Nanobody substitutions against a bacterial PAD1/JAB1-family protease

Target, a predicted metal-dependent protease of the PAD1/JAB1 superfamily from Bacteria: MHIPIALRQEILTHLDACLPQEGCGLLGGKEDRCERFLAIPNELHSPNGFRMDAQAQLQAFLQMEDLGLDLLAFFHSHPRGPQVPSATDVAEFAYPGVVSLICVPDNKNWIVRGFDIRSDQVMEISLIWEK

Starting nanobody and first baseline, numbered sequentially along the chain: DVQLVESGGGLVHPGGSLRLSCAASGRTDGIFFMGWFRQAPGKDREFVAAINWKTGSTYYADSVQGRFTISRDNDKNSVYLQMNSLKPEDTAVYYCAAVGPSERGGGGGFKLYWGRGTQVTVSS

This is the structural model for those sequences.
Amino acid sequence: MHIPIALRQEILTHLDACLPQEGCGLLGGKEDRCERFLAIPNELHSPNGFRMDAQAQLQAFLQMEDLGLDLLAFFHSHPRGPQVPSATDVAEFAYPGVVSLICVPDNKNWIVRGFDIRSDQVMEISLIWEK
Amino acid sequence: DVQLVESGGGLVHPGGSLRLSCAASGRTDGIFFMGWFRQAPGKDREFVAAINWKTGSTYYADSVQGRFTISRDNDKNSVYLQMNSLKPEDTAVYYCAAVGPSERGGGGGFKLYWGRGTQVTVSS
């Protein structure tokens, strides 16, 4: 999955501003290249879990439709780790063909990992950061 | 792709009820959300109600909260909208919508799919 470096910075700026709560959102794009970041409010307002506001998600799908984009990834933060999907993430985001990005703060930086979540397995995928 | 077929629209007096149905076909095994939007003449299409397919959680626009109920039948890949206490302001074309898998070369992704719409008219 290809992600522009500018888009990576937009995602991390949003997630950093959500701390200590989990932040979340959507990435839209074409093929395997992300083009648009869509921040979604976390209804739980919690550092230990997230639930995307459903009306905001549906409005984001309308925006992606207007732009001719598909949903390519969900993203959310784990402020205290782990760097992998939780059991809840696996139960709720097992959608083949849509990547889950897990973002973890690490000192002054962020670690970003992408996963293809299926009901019977979780596979890490390569992220390619493009200028 | 996902195909959506609505039914159950019609003419009803204020205070009446209608039940809309939407059946999904095609690549239904990956549906993320199903729900309803509506469009009145001269207005933008607006959100009405939705259900998350995995969790069963339901969501409503403020204008219909307490009057409309969305439900699902997983065996039939169908969603229903029970509309009670109907008002003239509810008059619109109601569109079934689903978020589900996109057919794309070499990749995945999810997109929004629409039904053809069903007319609901609330009038004396």

Every structure and every effect on binding described here is computed, taken from a structure prediction model's assessment of the interface, and none has been measured.

1. Q: Phe32 lies in the binder's CDR1, where its ring packs against the target's Phe61, Phe74 and Tyr95. The substitution is p.Phe32Ile, which keeps the side chain hydrophobic but removes the aromatic ring. What happens to the interface?

A: The substitution is expected to reduce affinity, so the baseline keeps Phe32. Ile32 still packs on the target's Tyr95 but no longer reaches Phe61 or Phe74. Elsewhere, the binder's Lys54 loses its contact with Glu92 and Ser102 its hydrogen bond to Asp70. A likely reason is that the smaller side chain gives up aromatic contacts and gains nothing in exchange.

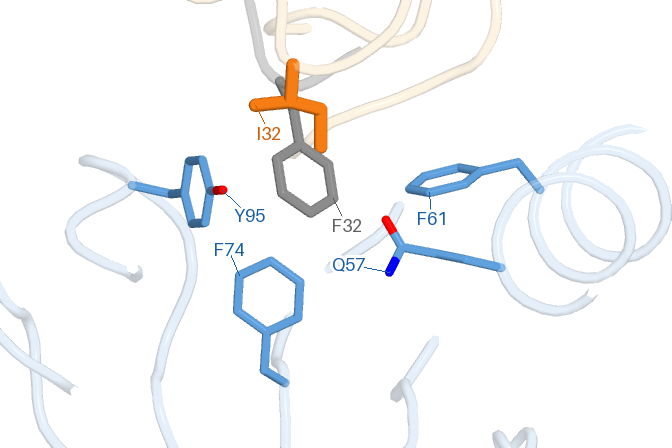
Close-up of p.Phe32Ile with the target's Gln57, Phe61, Phe74 and Tyr95; the old side chain is gray, the new one orange and the target's residues blue. Here and below, any dashes link polar atoms that lie close in one sampled model; the text counts only contacts that most of the models share.

2. Q: Gly109 sits in CDR3 and has no side chain; its backbone hydrogen-bonds with the backbone of the target's Gly97. The substitution p.Gly109Trp puts the largest natural side chain here. Can the loop accommodate it?

A: The modelled interface deteriorates sharply, and Gly109 stays. Trp109 makes only marginal contact with the target's Asp70 and Leu71, and the backbone bond to Gly97 is gone. The binder's Ser102 and Arg104 also lose contacts with Asp70. The bulk of the indole probably disturbs the close approach of this loop.

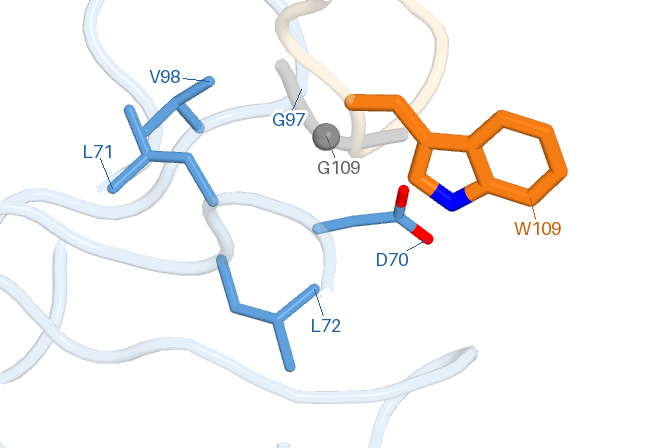
Close-up of p.Gly109Trp with the target's Asp70, Leu71, Leu72, Gly97 and Val98.

3. Q: Tyr59, in CDR2, packs on the target's Ala54. The substitution p.Tyr59Gln exchanges an aromatic side chain for a polar amide. Does the added hydrogen-bonding ability help?

A: No: affinity is expected to be reduced, and Tyr59 remains in the baseline. This is despite gains on paper, since Gln59 still packs on Ala54 and adds hydrogen bonds to the target's Asp53 and to the backbone of Ala54. The binder's Phe37 also picks up Leu58, while Trp114 loses its packing on Glu65. The contacts do not clearly explain the result; more hydrogen bonds do not guarantee a better prediction.

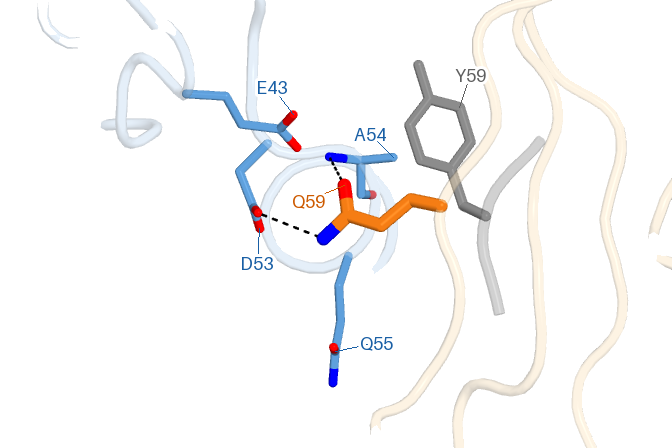
Close-up of p.Tyr59Gln with the target's Glu43, Asp53, Ala54 and Gln55.

4. Q: Return to CDR1, where the baseline's Phe32 packs on the target's Phe61, Phe74 and Tyr95. The substitution is p.Phe32Glu, replacing a hydrophobic ring with a negatively charged side chain. Is the charge tolerated?

A: The substitution is predicted to be beneficial, and Glu32 is carried forward into the new baseline. Glu32 packs on the target's Tyr95 and hydrogen-bonds to it, giving up Phe61 and Phe74. The whole pose shifts too: the binder's Val99 gains Leu58, Pro101 gains Tyr95, and Gly108 forms a backbone bond with Leu71, while Lys54 loses Glu92 and Tyr95. The new polar contact may help, but with so much moving, its share of the gain is uncertain.

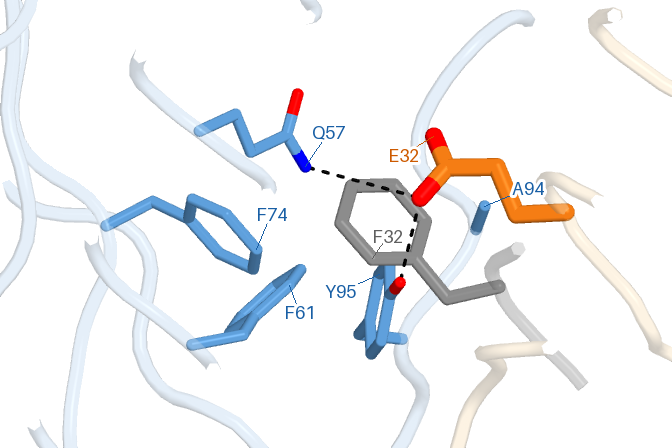
Close-up of p.Phe32Glu with the target's Gln57, Phe61, Phe74, Ala94 and Tyr95.

5. Q: Phe110, in CDR3, now packs on the target's Phe61, Met64, Glu65 and Leu71. The substitution p.Phe110Trp keeps an aromatic side chain but enlarges it. Is bigger better?

A: The prediction is deleterious, and Phe110 is retained. Trp110 leaves all four of those residues and instead packs on the target's Tyr95 and Pro96, with a hydrogen bond to the backbone of Pro96. The binder's Glu32 loses its hydrogen bond to Tyr95, and Val99 and Pro101 lose contacts as well. The larger ring system probably does not fit where the Phe ring sat.

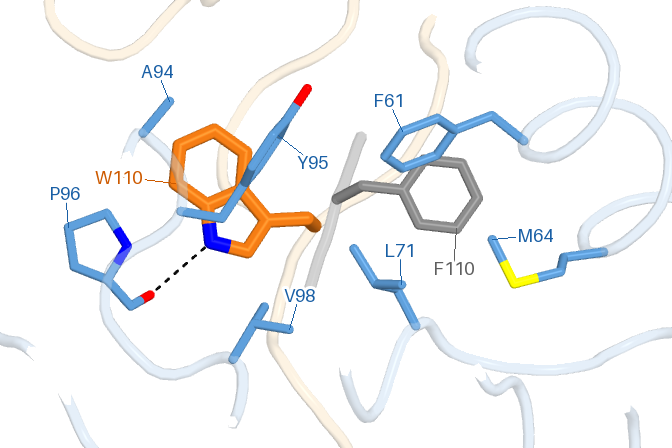
Close-up of p.Phe110Trp with the target's Phe61, Met64, Leu71, Ala94, Tyr95, Pro96 and Val98.

6. Q: Leu112, near the end of CDR3, packs on the target's Glu65 in the current baseline. The substitution p.Leu112Tyr introduces an aromatic ring carrying a hydroxyl. What does the model make of it?

A: A large loss of affinity is expected, and Leu112 stays. The model cannot place the altered binder with confidence, so there are no new contacts to interpret. One possible reason is that the polar hydroxyl suits this largely hydrophobic neighborhood poorly.

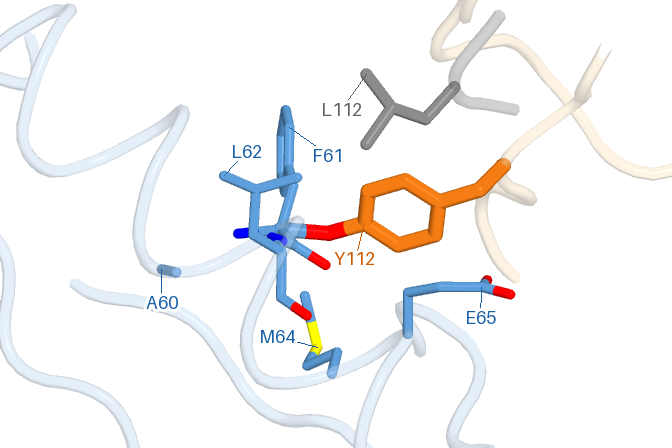
Close-up of p.Leu112Tyr with the target's Ala60, Phe61, Leu62, Met64 and Glu65.

7. Q: Tyr59 in CDR2 still packs on the target's Ala54. This time the substitution is p.Tyr59Val, a much smaller side chain that is purely hydrophobic. How much does the ring matter?

A: Very little, it seems: the substitution is predicted to be neutral, and the baseline is left unchanged with Tyr59. Val59 packs on the same Ala54. Since that is the only contact listed for either side chain, a small hydrophobic group is probably enough to supply it.

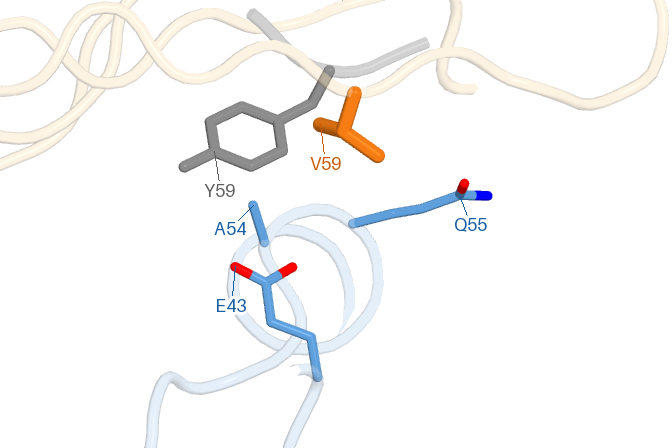
Close-up of p.Tyr59Val with the target's Glu43, Ala54 and Gln55.

8. Q: Phe33, in CDR1, packs on the target's Ala54 and Leu58. The substitution p.Phe33Trp offers a larger aromatic surface and a group able to hydrogen-bond. Does the interface gain from either?

A: The modelled interface deteriorates, so Phe33 is kept. Trp33 holds on to Ala54 and Leu58 and adds a hydrogen bond to the target's Tyr95. In the same model, however, the binder's Val99 loses Leu58 and Phe110 loses Glu65. The extra bulk may be pushing neighboring hydrophobic contacts out of place.

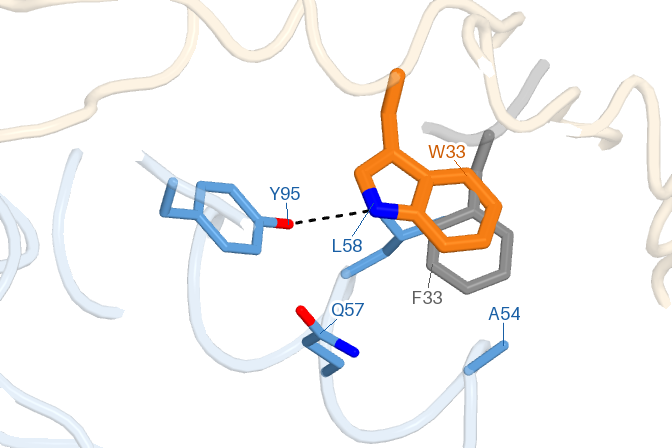
Close-up of p.Phe33Trp with the target's Ala54, Gln57, Leu58 and Tyr95.

9. Q: Leu112 in CDR3 is revisited, its packing still limited to the target's Glu65. The substitution is p.Leu112Phe, an aromatic ring without a hydroxyl. How does it compare with the Tyr tried earlier?

A: It goes the other way: p.Leu112Phe is expected to enhance affinity, and Phe112 joins Glu32 in the new baseline. Phe112 packs on the target's Leu58, Phe61, Leu62 and Glu65. The ring likely covers more of the hydrophobic surface than Leu did, and because Phe and Tyr differ only by the hydroxyl, that group is the probable source of the earlier trouble.

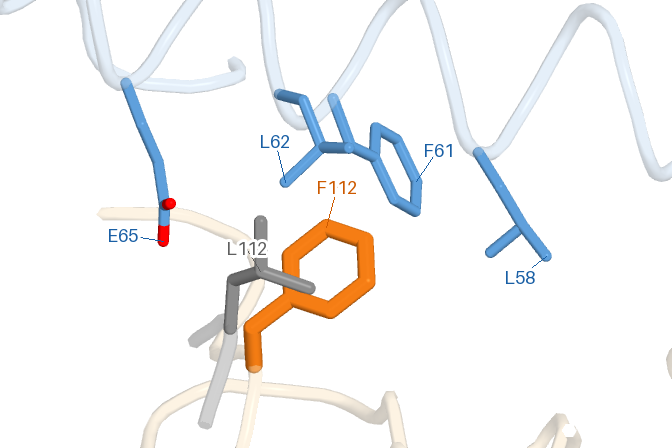
Close-up of p.Leu112Phe with the target's Leu58, Phe61, Leu62 and Glu65.

10. Q: Gly109 in CDR3 now makes only slight contact with the target's Leu71, Tyr95 and Val98. The substitution p.Gly109Ser adds a small side chain with a hydroxyl. Does this position accept it, having been tried with Trp before?

A: The modelled interface improves, and Ser109 enters the baseline alongside Glu32 and Phe112. The Ser109 side chain hydrogen-bonds to the backbone of the target's Leu71. Nearby, the binder's Arg104 gains packing and a salt bridge with Asp70, and Gly108 trades its backbone bond with Leu71 for one with Gly97. Ser is probably small enough to fit while still offering a polar group.

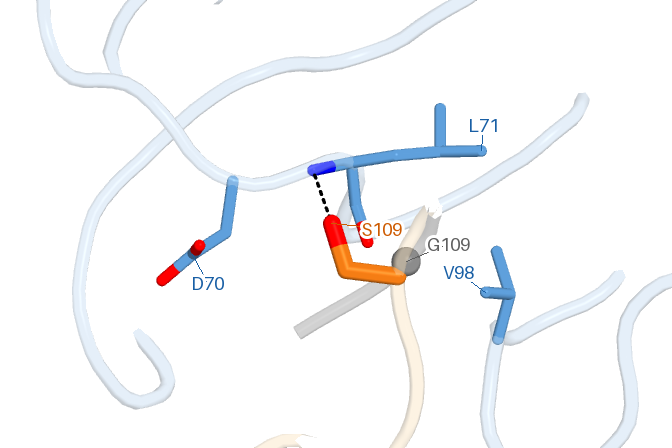
Close-up of p.Gly109Ser with the target's Asp70, Leu71 and Val98.

11. Q: Phe110 in CDR3 packs on the target's Phe61, Met64, Glu65, Leu71 and Tyr95. The substitution p.Phe110Leu stays hydrophobic but loses the ring. Is hydrophobicity alone sufficient?

A: Apparently not, as affinity is expected to fall heavily; Phe110 remains. Leu110 packs on the target's Leu71, Phe74 and Tyr95, and its backbone bonds with that of Leu71, but Phe61, Met64 and Glu65 are lost. The binder's Phe47, Val99 and Pro101 each lose a contact too. The smaller side chain probably cannot span the same surface.

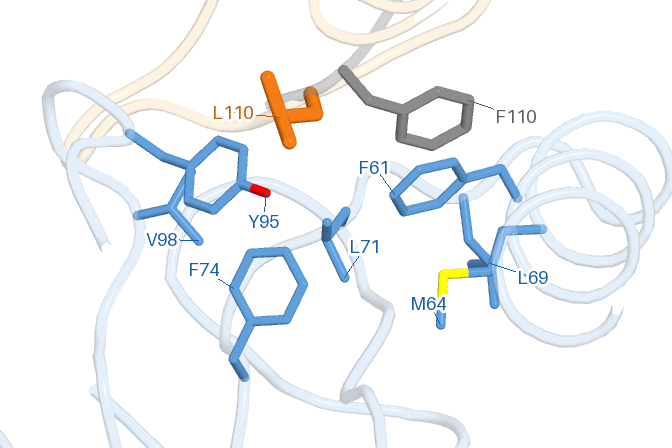
Close-up of p.Phe110Leu with the target's Phe61, Met64, Leu69, Leu71, Phe74, Tyr95 and Val98.

12. Q: Phe33 in CDR1 packs on the target's Ala54 and Leu58. The substitution p.Phe33Thr replaces it with a small, partly polar side chain. Can a hydrogen bond stand in for the ring?

A: The substitution is predicted to be strongly deleterious, and the baseline holds on to Phe33. Thr33 still touches Ala54 and Leu58 and hydrogen-bonds to the target's Gln57. The binder's Phe37, Ala50 and Tyr59 even gain contacts, but Phe47 loses Leu58 and Arg104 loses its packing and salt bridge with Asp70. Lost hydrophobic surface at position 33 is a plausible contributor.

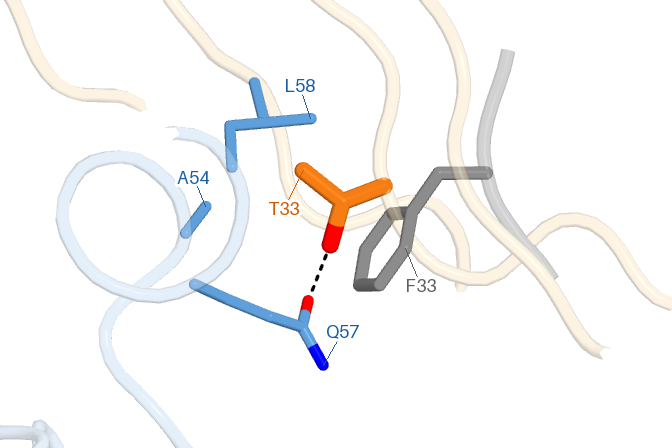
Close-up of p.Phe33Thr with the target's Ala54, Gln57 and Leu58.

13. Q: Ser109 in CDR3 hydrogen-bonds through its side chain to the backbone of the target's Leu71. The substitution p.Ser109Ala removes essentially just the hydroxyl. How much rests on it?

A: A great deal, by this prediction: the modelled interface becomes far worse, and Ser109 stays. Ala109 packs on Leu71 but cannot make the side-chain hydrogen bond. The binder's Glu32 also loses a hydrogen bond to Gln57, and Arg104 loses its packing and salt bridge with Asp70. The missing hydroxyl is the likely trigger, though the loss may be spread over all these contacts.

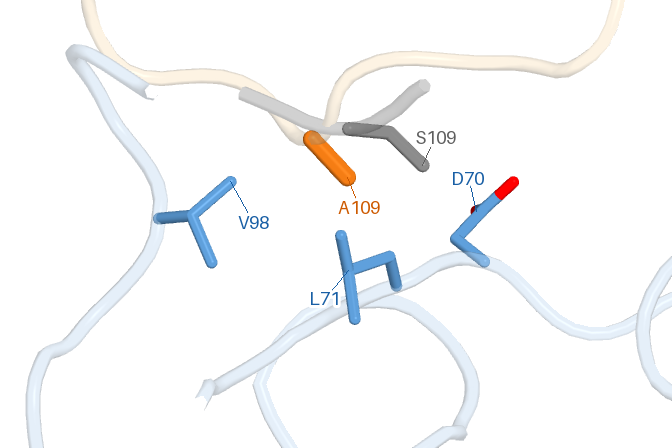
Close-up of p.Ser109Ala with the target's Asp70, Leu71 and Val98.

14. Q: The substitution p.Phe110Trp comes up again, now with Phe112 and Ser109 in the baseline. Phe110 packs on the target's Phe61, Met64, Glu65, Leu71 and Tyr95. Does the changed setting make room for Trp?

A: It does not; a large reduction in affinity is expected, and Phe110 is kept. Trp110 packs on the target's Leu71, Tyr95 and Val98, again without Phe61, Met64 or Glu65. The binder's Glu32, Val99 and Pro101 lose contacts as well. As before, the side chain is probably too large for this site.

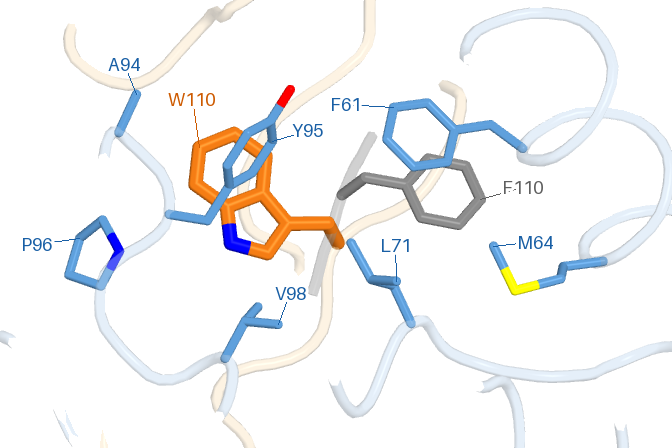
Close-up of p.Phe110Trp, on the later baseline, with the target's Phe61, Met64, Leu71, Ala94, Tyr95, Pro96 and Val98.

15. Q: Phe112 in CDR3 packs on the target's Leu58, Phe61, Leu62 and Glu65. The substitution p.Phe112Val keeps a hydrophobic side chain but shrinks it. Is the full ring needed?

A: The ring appears to matter, since the substitution is expected to reduce affinity, and Phe112 stays. Val112 packs only on the target's Leu62 and Glu65. The binder's Phe33 gains Gln57, but Glu32 loses its hydrogen bond to that residue and Arg104 its packing on Asp70. The shorter side chain probably leaves hydrophobic surface uncovered.

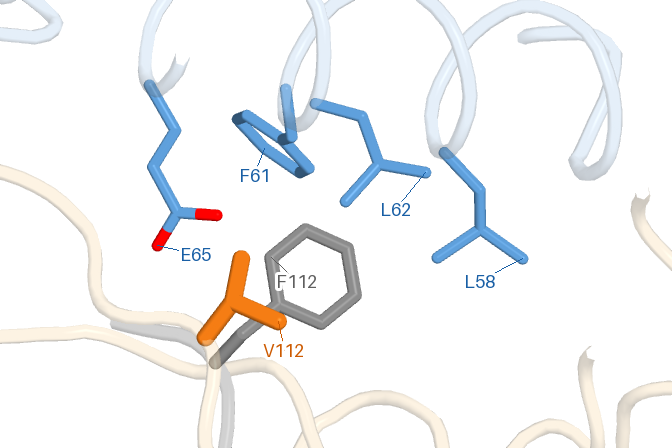
Close-up of p.Phe112Val with the target's Leu58, Phe61, Leu62 and Glu65.

The best design overall is therefore the starting nanobody with p.Phe32Glu, p.Leu112Phe and p.Gly109Ser, and it is predicted to be far better than the start.

Final design: DVQLVESGGGLVHPGGSLRLSCAASGRTDGIEFMGWFRQAPGKDREFVAAINWKTGSTYYADSVQGRFTISRDNDKNSVYLQMNSLKPEDTAVYYCAAVGPSERGGGGSFKFYWGRGTQVTVSS

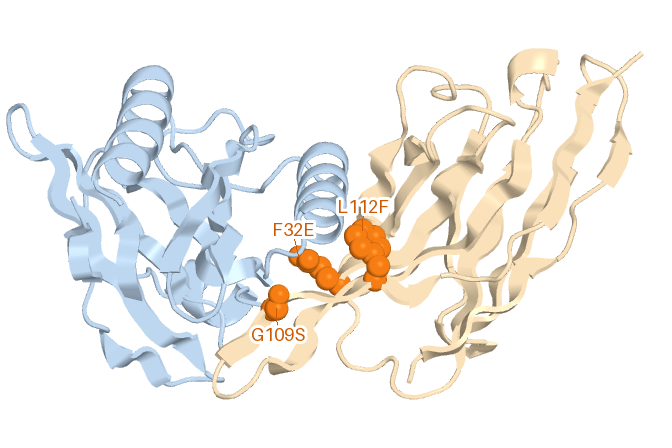
The whole final complex, with the target pale blue, the binder pale orange and the side chains that differ from the start shown as orange spheres.

What does this target want from a binder? The predictions favor an aromatic, hydrophobic core. At binder positions 33, 110 and 112, Phe does better than every alternative tried against it: Trp and Thr at 33, Trp and Leu at 110, Leu, Tyr and Val at 112. These rings cover the target's Ala54, Leu58, Phe61, Leu62, Met64 and Leu71, so both shrinking and enlarging them are best avoided, as is a hydroxyl at 112.

Around that core, they favor a few well-placed polar groups. Position 109 wants a small side chain with a hydroxyl to reach the backbone of the target's Leu71; Ala lacks the hydroxyl and Trp is too bulky. Position 32 favors Glu, near the target's Tyr95 and Gln57, over Phe or Ile, though the shift in pose leaves the cause unsettled. Position 59 accepts Tyr or Val but not Gln. Arg104, never varied, pairs with the target's Asp70 in the final model, and that contact disappears in several of the weaker variants, so it looks worth preserving. Finally, a new hydrogen bond is no bargain if hydrophobic packing is lost to get it, as Trp and Thr at position 33 suggest.